Researcher: What surface does this 69-residue minibinder cover? Its target is a Fructobacillus antitoxin of the HicB family, from a type II toxin-antitoxin system.

Target: MKYMYYATLYPDCDCIGVNFHDFPNVNTLGKDKIEATKMAKDALKGYLLAAEDNRIQLPERTNATDIQTKNGESLLAVVADTSLVLANKKKAVKPSNCCLL

Starting binder: MSFEEFKEFALRIAEHLPPEKRVVVYFIIYQVERNGFDARKLRSSINYLKSAKDPNDRRFASMVVEALQ

Modeller: The binder's second helix lies along a target helix bearing Asp42, Gly46, Tyr47 and Asn54. Its third helix covers the target loop and strand from Asn25 to Leu29. All structures and outcomes here are computed rather than measured, so experiments could disagree.

Researcher: Would the binder bind better or worse with proline 19 to serine and lysine 41 to alanine?

Modeller: Neither; predicted binding is similar, so the starting design stays. Binder position 19, in the second helix, only grazes the target either way. In the third helix, Lys41 rests against target Thr28, Leu29 and Met39. Alanine gives up that packing, which suggests it contributes little.

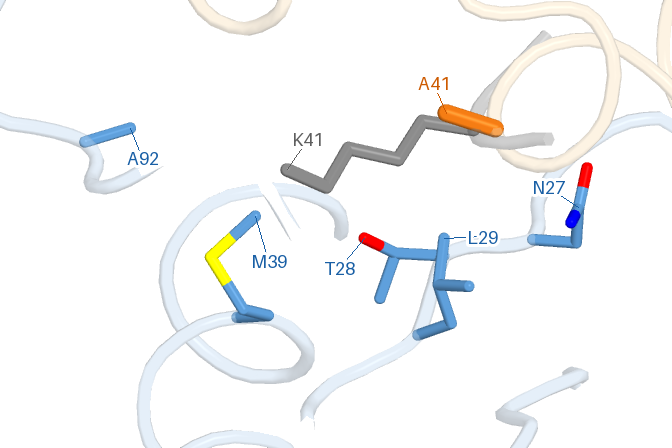
Binder lysine 41 to alanine, with the old side chain gray, the new one orange, and target residues including Thr28, Leu29 and Met39 blue. Here and below, any dashes link polar atoms that lie close in one sampled model; only those that persist from model to model count as bonds in the text.

Researcher: After asparagine 35 to valine and aspartate 38 to phenylalanine, does it bind more or less avidly?

Modeller: Far less avidly than the starting design, the prediction says. Binder Asn35, in the second helix, only brushes target Met39 and Ala92, and Asp38, in the following loop, skims target Pro95. With both made hydrophobic, the mutant has no reliable placement, and those faint contacts don't explain why.

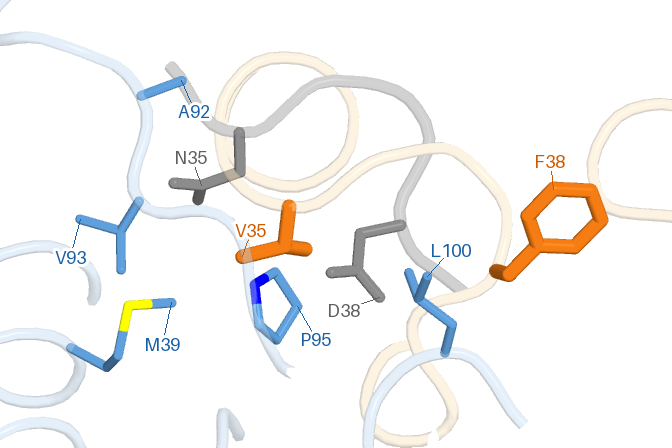
Binder asparagine 35 to valine and aspartate 38 to phenylalanine, with target Met39, Ala92 and Pro95.

Researcher: How does binding shift, if at all, with asparagine 35 to valine and serine 45 to tyrosine?

Modeller: Predicted binding shifts sharply downward, again without a dependable pose. Binder Ser45, in the third helix, hydrogen bonds to the backbone of target Asn25, and a bulky ring may not fit so close to that loop. But this mutant shares Val35 with the previous one, so tyrosine can't be singled out.

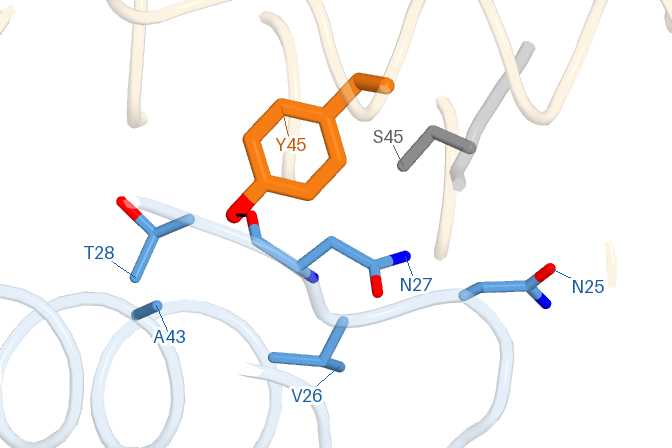
Binder serine 45 to tyrosine, with target Asn25, Val26 and Asn27.

Researcher: Could phenylalanine 27 to histidine give a tighter hold?

Modeller: No, the modelled hold is looser than the starting design's. Binder Phe27, in the second helix, nestles against target Val26, Ala43, Gly46 and Tyr47. Histidine keeps only Val26 and Tyr47. Its smaller, more polar ring probably suits this nonpolar patch less well.

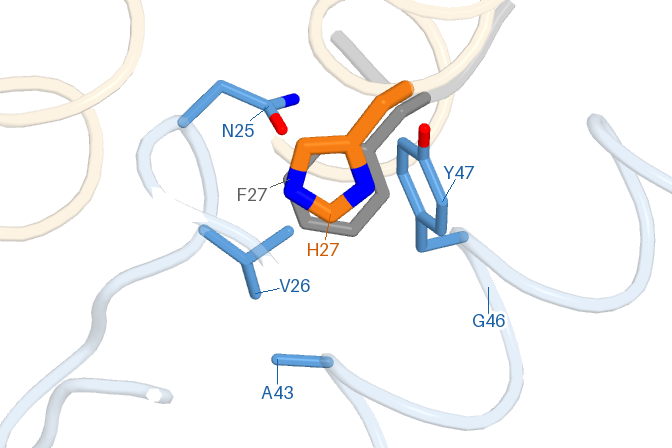
Binder phenylalanine 27 to histidine, with target Val26, Ala43, Gly46 and Tyr47.

Researcher: What do glutamine 31 to methionine and alanine 39 to isoleucine do to complex formation?

Modeller: They are predicted to favor it, and this mutant becomes the best design so far. In the second helix, binder Gln31 hydrogen bonds to the backbone of target Asn27, whereas methionine lies against target Ala43. In the third helix, Ile39 reaches target Leu101, where alanine has no lasting contact. Added hydrophobic packing plausibly helps, though either replacement could be responsible. Both carry forward.

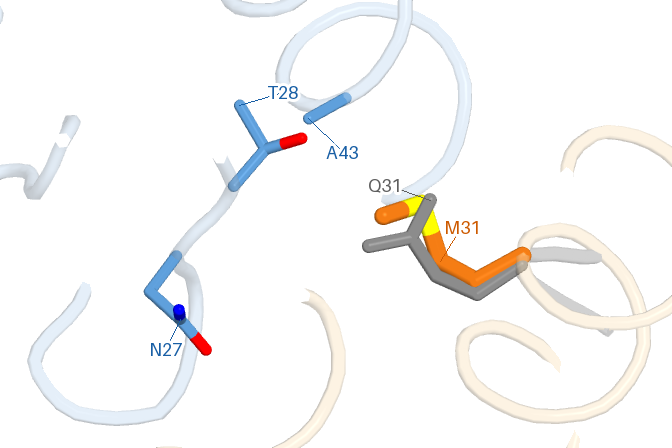
Binder glutamine 31 to methionine, with target Asn27, Thr28 and Ala43.

Researcher: Is tyrosine 30 to glutamine, together with serine 44 to valine, bad news for binding?

Modeller: Yes, predicted binding suffers badly against the best design so far. Binder Tyr30, in the second helix, hydrogen bonds to target Asp42 and leans on Gly46 and Leu86; glutamine engages only Gly46. In the third helix, Val44 keeps serine's contacts, but neighboring Ser45 loses its backbone bond to target Asn25. Either the lost ring or valine's branching could be costly.

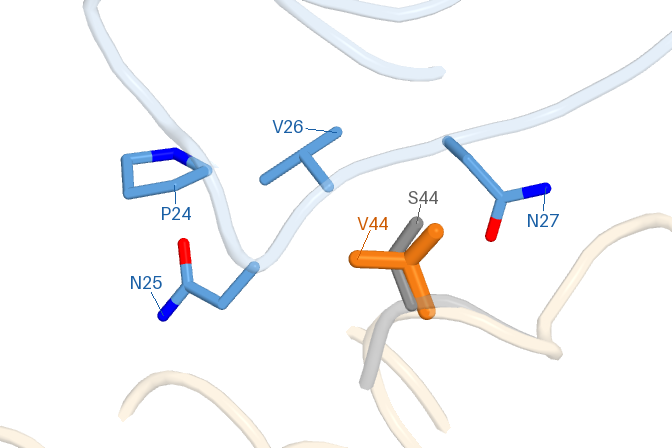
Binder serine 44 to valine, with target Asn25, Val26 and Asn27.

Researcher: Would binding be better or worse with just serine 44 to asparagine?

Modeller: Worse, according to the prediction. Binder Ser44 sits against target Asn25, Val26 and Asn27. Asparagine adds hydrogen bonds to target Asn19 and the Pro24 backbone but loses Val26. I infer that a close fit to this loop matters more than extra polar bonds.

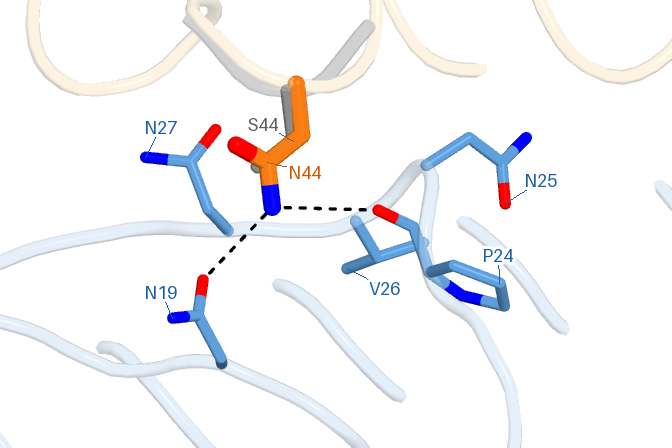
Binder serine 44 to asparagine, with target Asn19, Pro24 and Val26.

Researcher: With Met31 and Ile39 now in the binder, does phenylalanine 27 to histidine make it bind more or less avidly?

Modeller: Less avidly in the model, as before. Histidine now hydrogen bonds to the backbone of target Tyr47, yet it again loses target Ala43 and Gly46. The new bond apparently can't make up for phenylalanine's broader nonpolar coverage.

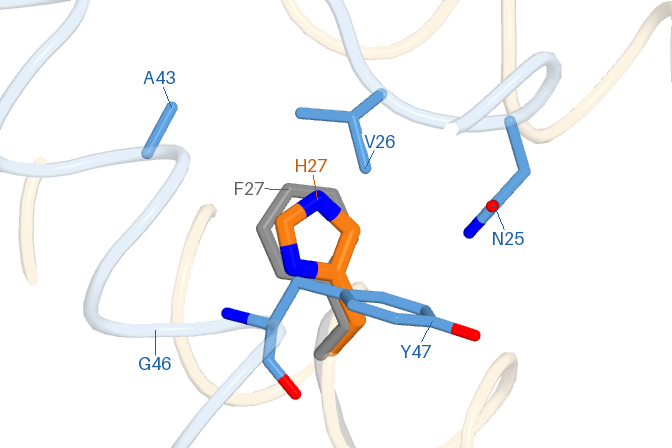
Binder phenylalanine 27 to histidine, with target Ala43, Gly46 and Tyr47.

Researcher: Does binding shift with glutamate 33 to glutamine and serine 45 to leucine?

Modeller: It is computed to fall steeply. Binder position 33, in the second helix, only skims target lysines before and after. Leu45 loses serine's bonds to the target Asn25 backbone, and binder Arg40 loses its backbone bond to target Asn27. Both mutants with a large residue at 45 fare badly, which suggests crowding, though neither isolates it.

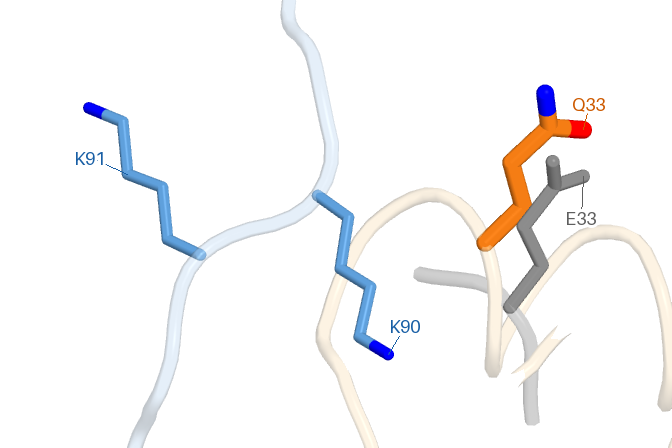
Binder glutamate 33 to glutamine, with target Lys90 and Lys91.

Researcher: Could valine 23 to phenylalanine tighten the hold?

Modeller: No, a looser hold is expected. Either residue at this second-helix position touches target Tyr47, Ala50, Ala51, Asn54 and Ile56. With the ring, however, binder Arg22 loses its hydrogen bond to target Asn54, and binder Phe27 leaves target Ala43. The extra bulk probably nudges the helix out of its seat.

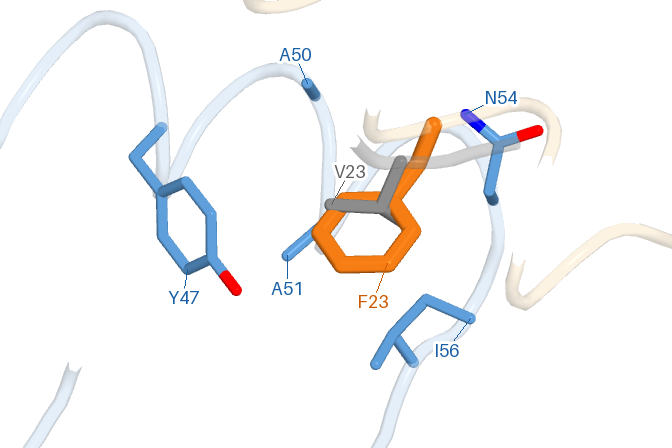
Binder valine 23 to phenylalanine, with target Tyr47, Ala50, Asn54 and Ile56.

Researcher: What is the forecast for complex formation with glutamate 20 to leucine and arginine 40 to tryptophan?

Modeller: It is predicted to be strongly disfavored. In the second helix, Leu20 makes firmer contact with target Ile56 than glutamate does. In the third, Arg40 bonds through its backbone to target Asn27 and lies along Leu29 and Leu101; tryptophan trades all that for target Ser96. Binder Arg43 and Tyr30 also lose hydrogen bonds, so the disturbance seems to span both helices.

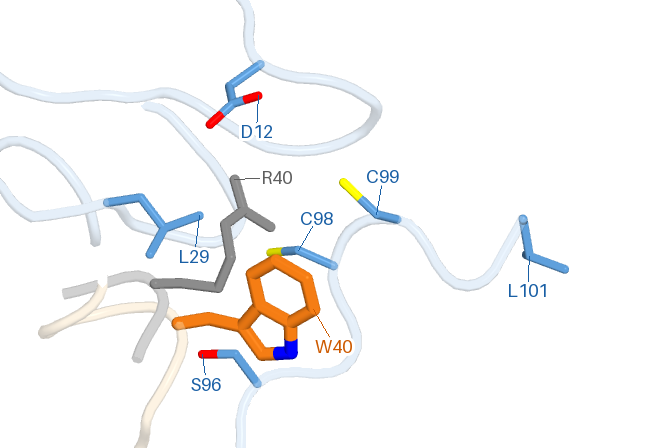
Binder arginine 40 to tryptophan, with target Leu29, Ser96 and Leu101.

Researcher: Are arginine 34 to glutamate and tyrosine 48 to leucine bad news?

Modeller: Yes, modelled binding suffers greatly. Binder Arg34, in the second helix, forms a salt bridge with target Asp42, and glutamate puts a negative charge beside that acid instead. In the third helix, Leu48 still meets target Asn25, as tyrosine does. Repulsion is the likelier cause, although the replacements come together.

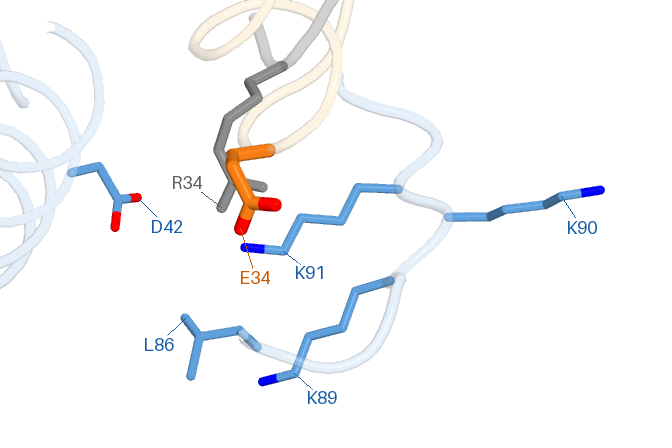
Binder arginine 34 to glutamate, with target Asp42 and Leu86.

Researcher: Would it bind better or worse after arginine 34 to methionine and arginine 40 to glutamate?

Modeller: Far worse, by prediction, with no trustworthy pose to inspect. Methionine cannot form the salt bridge to target Asp42, and glutamate shortens the side chain and reverses the charge beside target Leu29 and Leu101. Either could contribute.

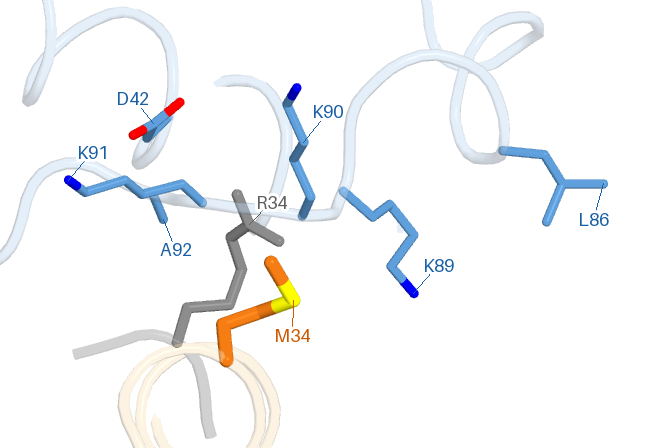
Binder arginine 34 to methionine, with target Asp42 and Leu86.

Researcher: Is binding more or less avid with leucine 42 to serine and arginine 43 to leucine?

Modeller: Much less avid, as computed. In the third helix, binder Arg43 makes a salt bridge with target Asp12 and a backbone bond to target Asn27, which binder Leu42 only grazes. Neither new residue keeps a stable contact. Losing the charge pair may matter, and serine might also weaken the helix.

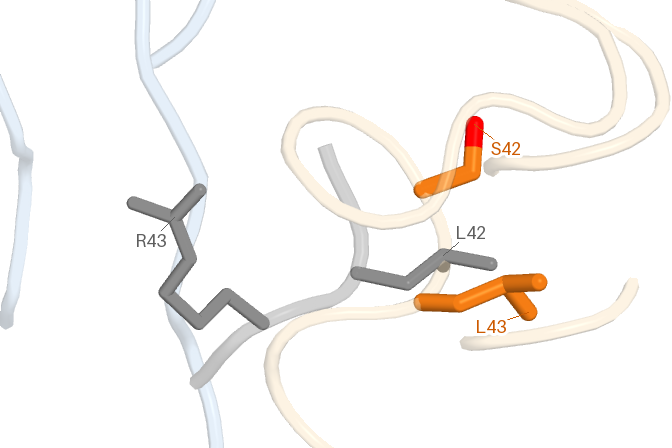
Binder arginine 43 to leucine and leucine 42 to serine, with the old binder laid onto the new pose.

Researcher: Which way, if any, does phenylalanine 27 to isoleucine shift binding?

Modeller: Far downward in the prediction, and the mutant can't be placed with confidence. Isoleucine is nonpolar too, so hydrophobicity alone seems insufficient against target Val26, Ala43, Gly46 and Tyr47. Given histidine's milder loss, a flat ring probably fits over the glycine better than a branched chain does.

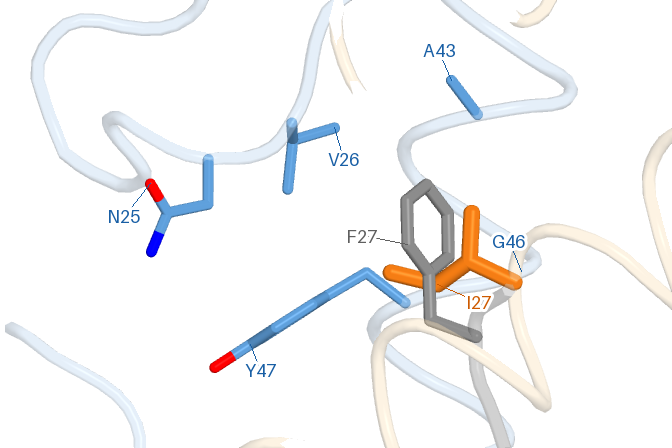
Binder phenylalanine 27 to isoleucine, with target Val26, Ala43, Gly46 and Tyr47.

Researcher: Could valine 24 to isoleucine and arginine 40 to alanine give a tighter hold?

Modeller: No, the predicted hold is much looser. Binder position 24, in the second helix, hardly reaches the target with either residue. Ala40 loses arginine's packing and its backbone bond to target Asn27, while binder Tyr30 loses its bond to target Asp42. Arginine's long side chain may help position the backbone, though it is never replaced alone.

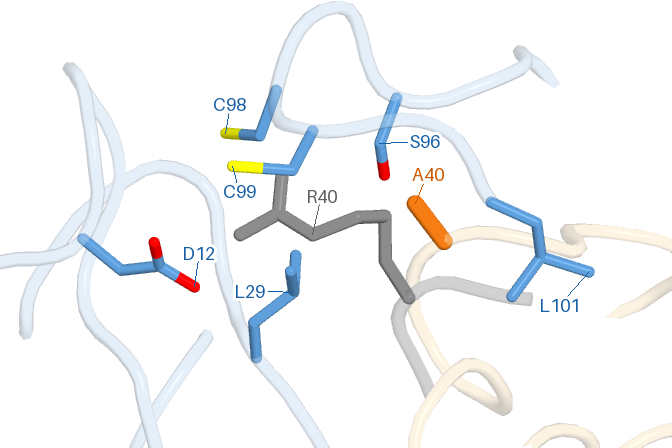
Binder arginine 40 to alanine, with target Leu29, Ser96 and Leu101.

Researcher: How does serine 44 to alanine affect complex formation?

Modeller: Complex formation is predicted to be favored over the best design so far, and the replacement is kept. Binder Ala44 preserves the packing against target Asn25, Val26 and Asn27, and the backbone bond to Asn27. Binder Arg40 gains a hydrogen bond to the target Cys98 backbone. The unchanged local contacts don't explain the gain, but alanine favors helices and has no hydroxyl to bury. A preference for small size would also fit the asparagine and valine mutants.

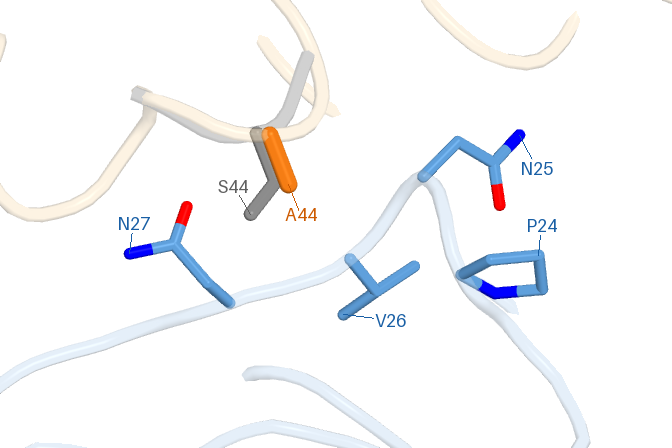
Binder serine 44 to alanine, with target Asn25, Val26 and Asn27.

Researcher: Which design is best overall?

Modeller: The one combining glutamine 31 to methionine, alanine 39 to isoleucine and serine 44 to alanine. It is predicted to bind better than the starting design, with a confidently modelled interface, although Ile39 no longer shows a steady target contact.

Final binder: MSFEEFKEFALRIAEHLPPEKRVVVYFIIYMVERNGFDIRKLRASINYLKSAKDPNDRRFASMVVEALQ

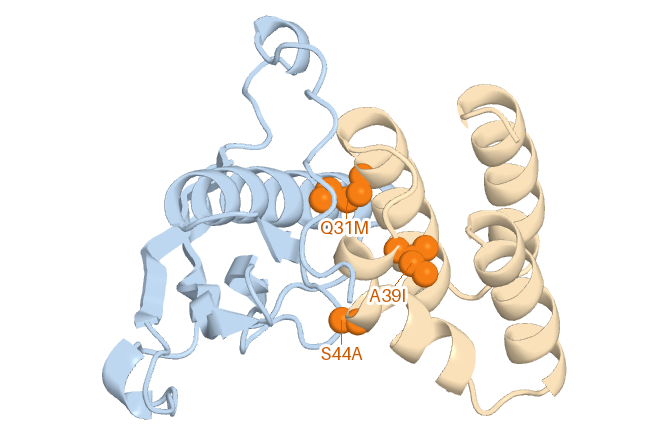
The whole final complex, with the target pale blue, the binder pale orange and the side chains that differ from the start as orange spheres.

Researcher: What does this target want from a binder?

Modeller: On the binder's second helix, the predictions favor a compact valine at 23 and a flat, nonpolar phenylalanine at 27. On the third, they favor alanine at 44, close against the target loop from Asn25 to Asn27. Single replacements support all three choices.

Paired replacements give less certain support for keeping binder Tyr30 and Arg34 facing target Asp42, binder Arg43 facing target Asp12, and binder Arg40 and a small Ser45 bonding to the target loop. Hydrophobic Met31 and Ile39 are favored as a pair, while the binder's Lys41 side chain looks dispensable.

The predictions argue against bulk at binder positions 23, 44 and probably 45, a polar ring or branched chain at 27, and a negative charge beside target Asp42. Added hydrogen bonds don't appear to pay when they come at the cost of close packing.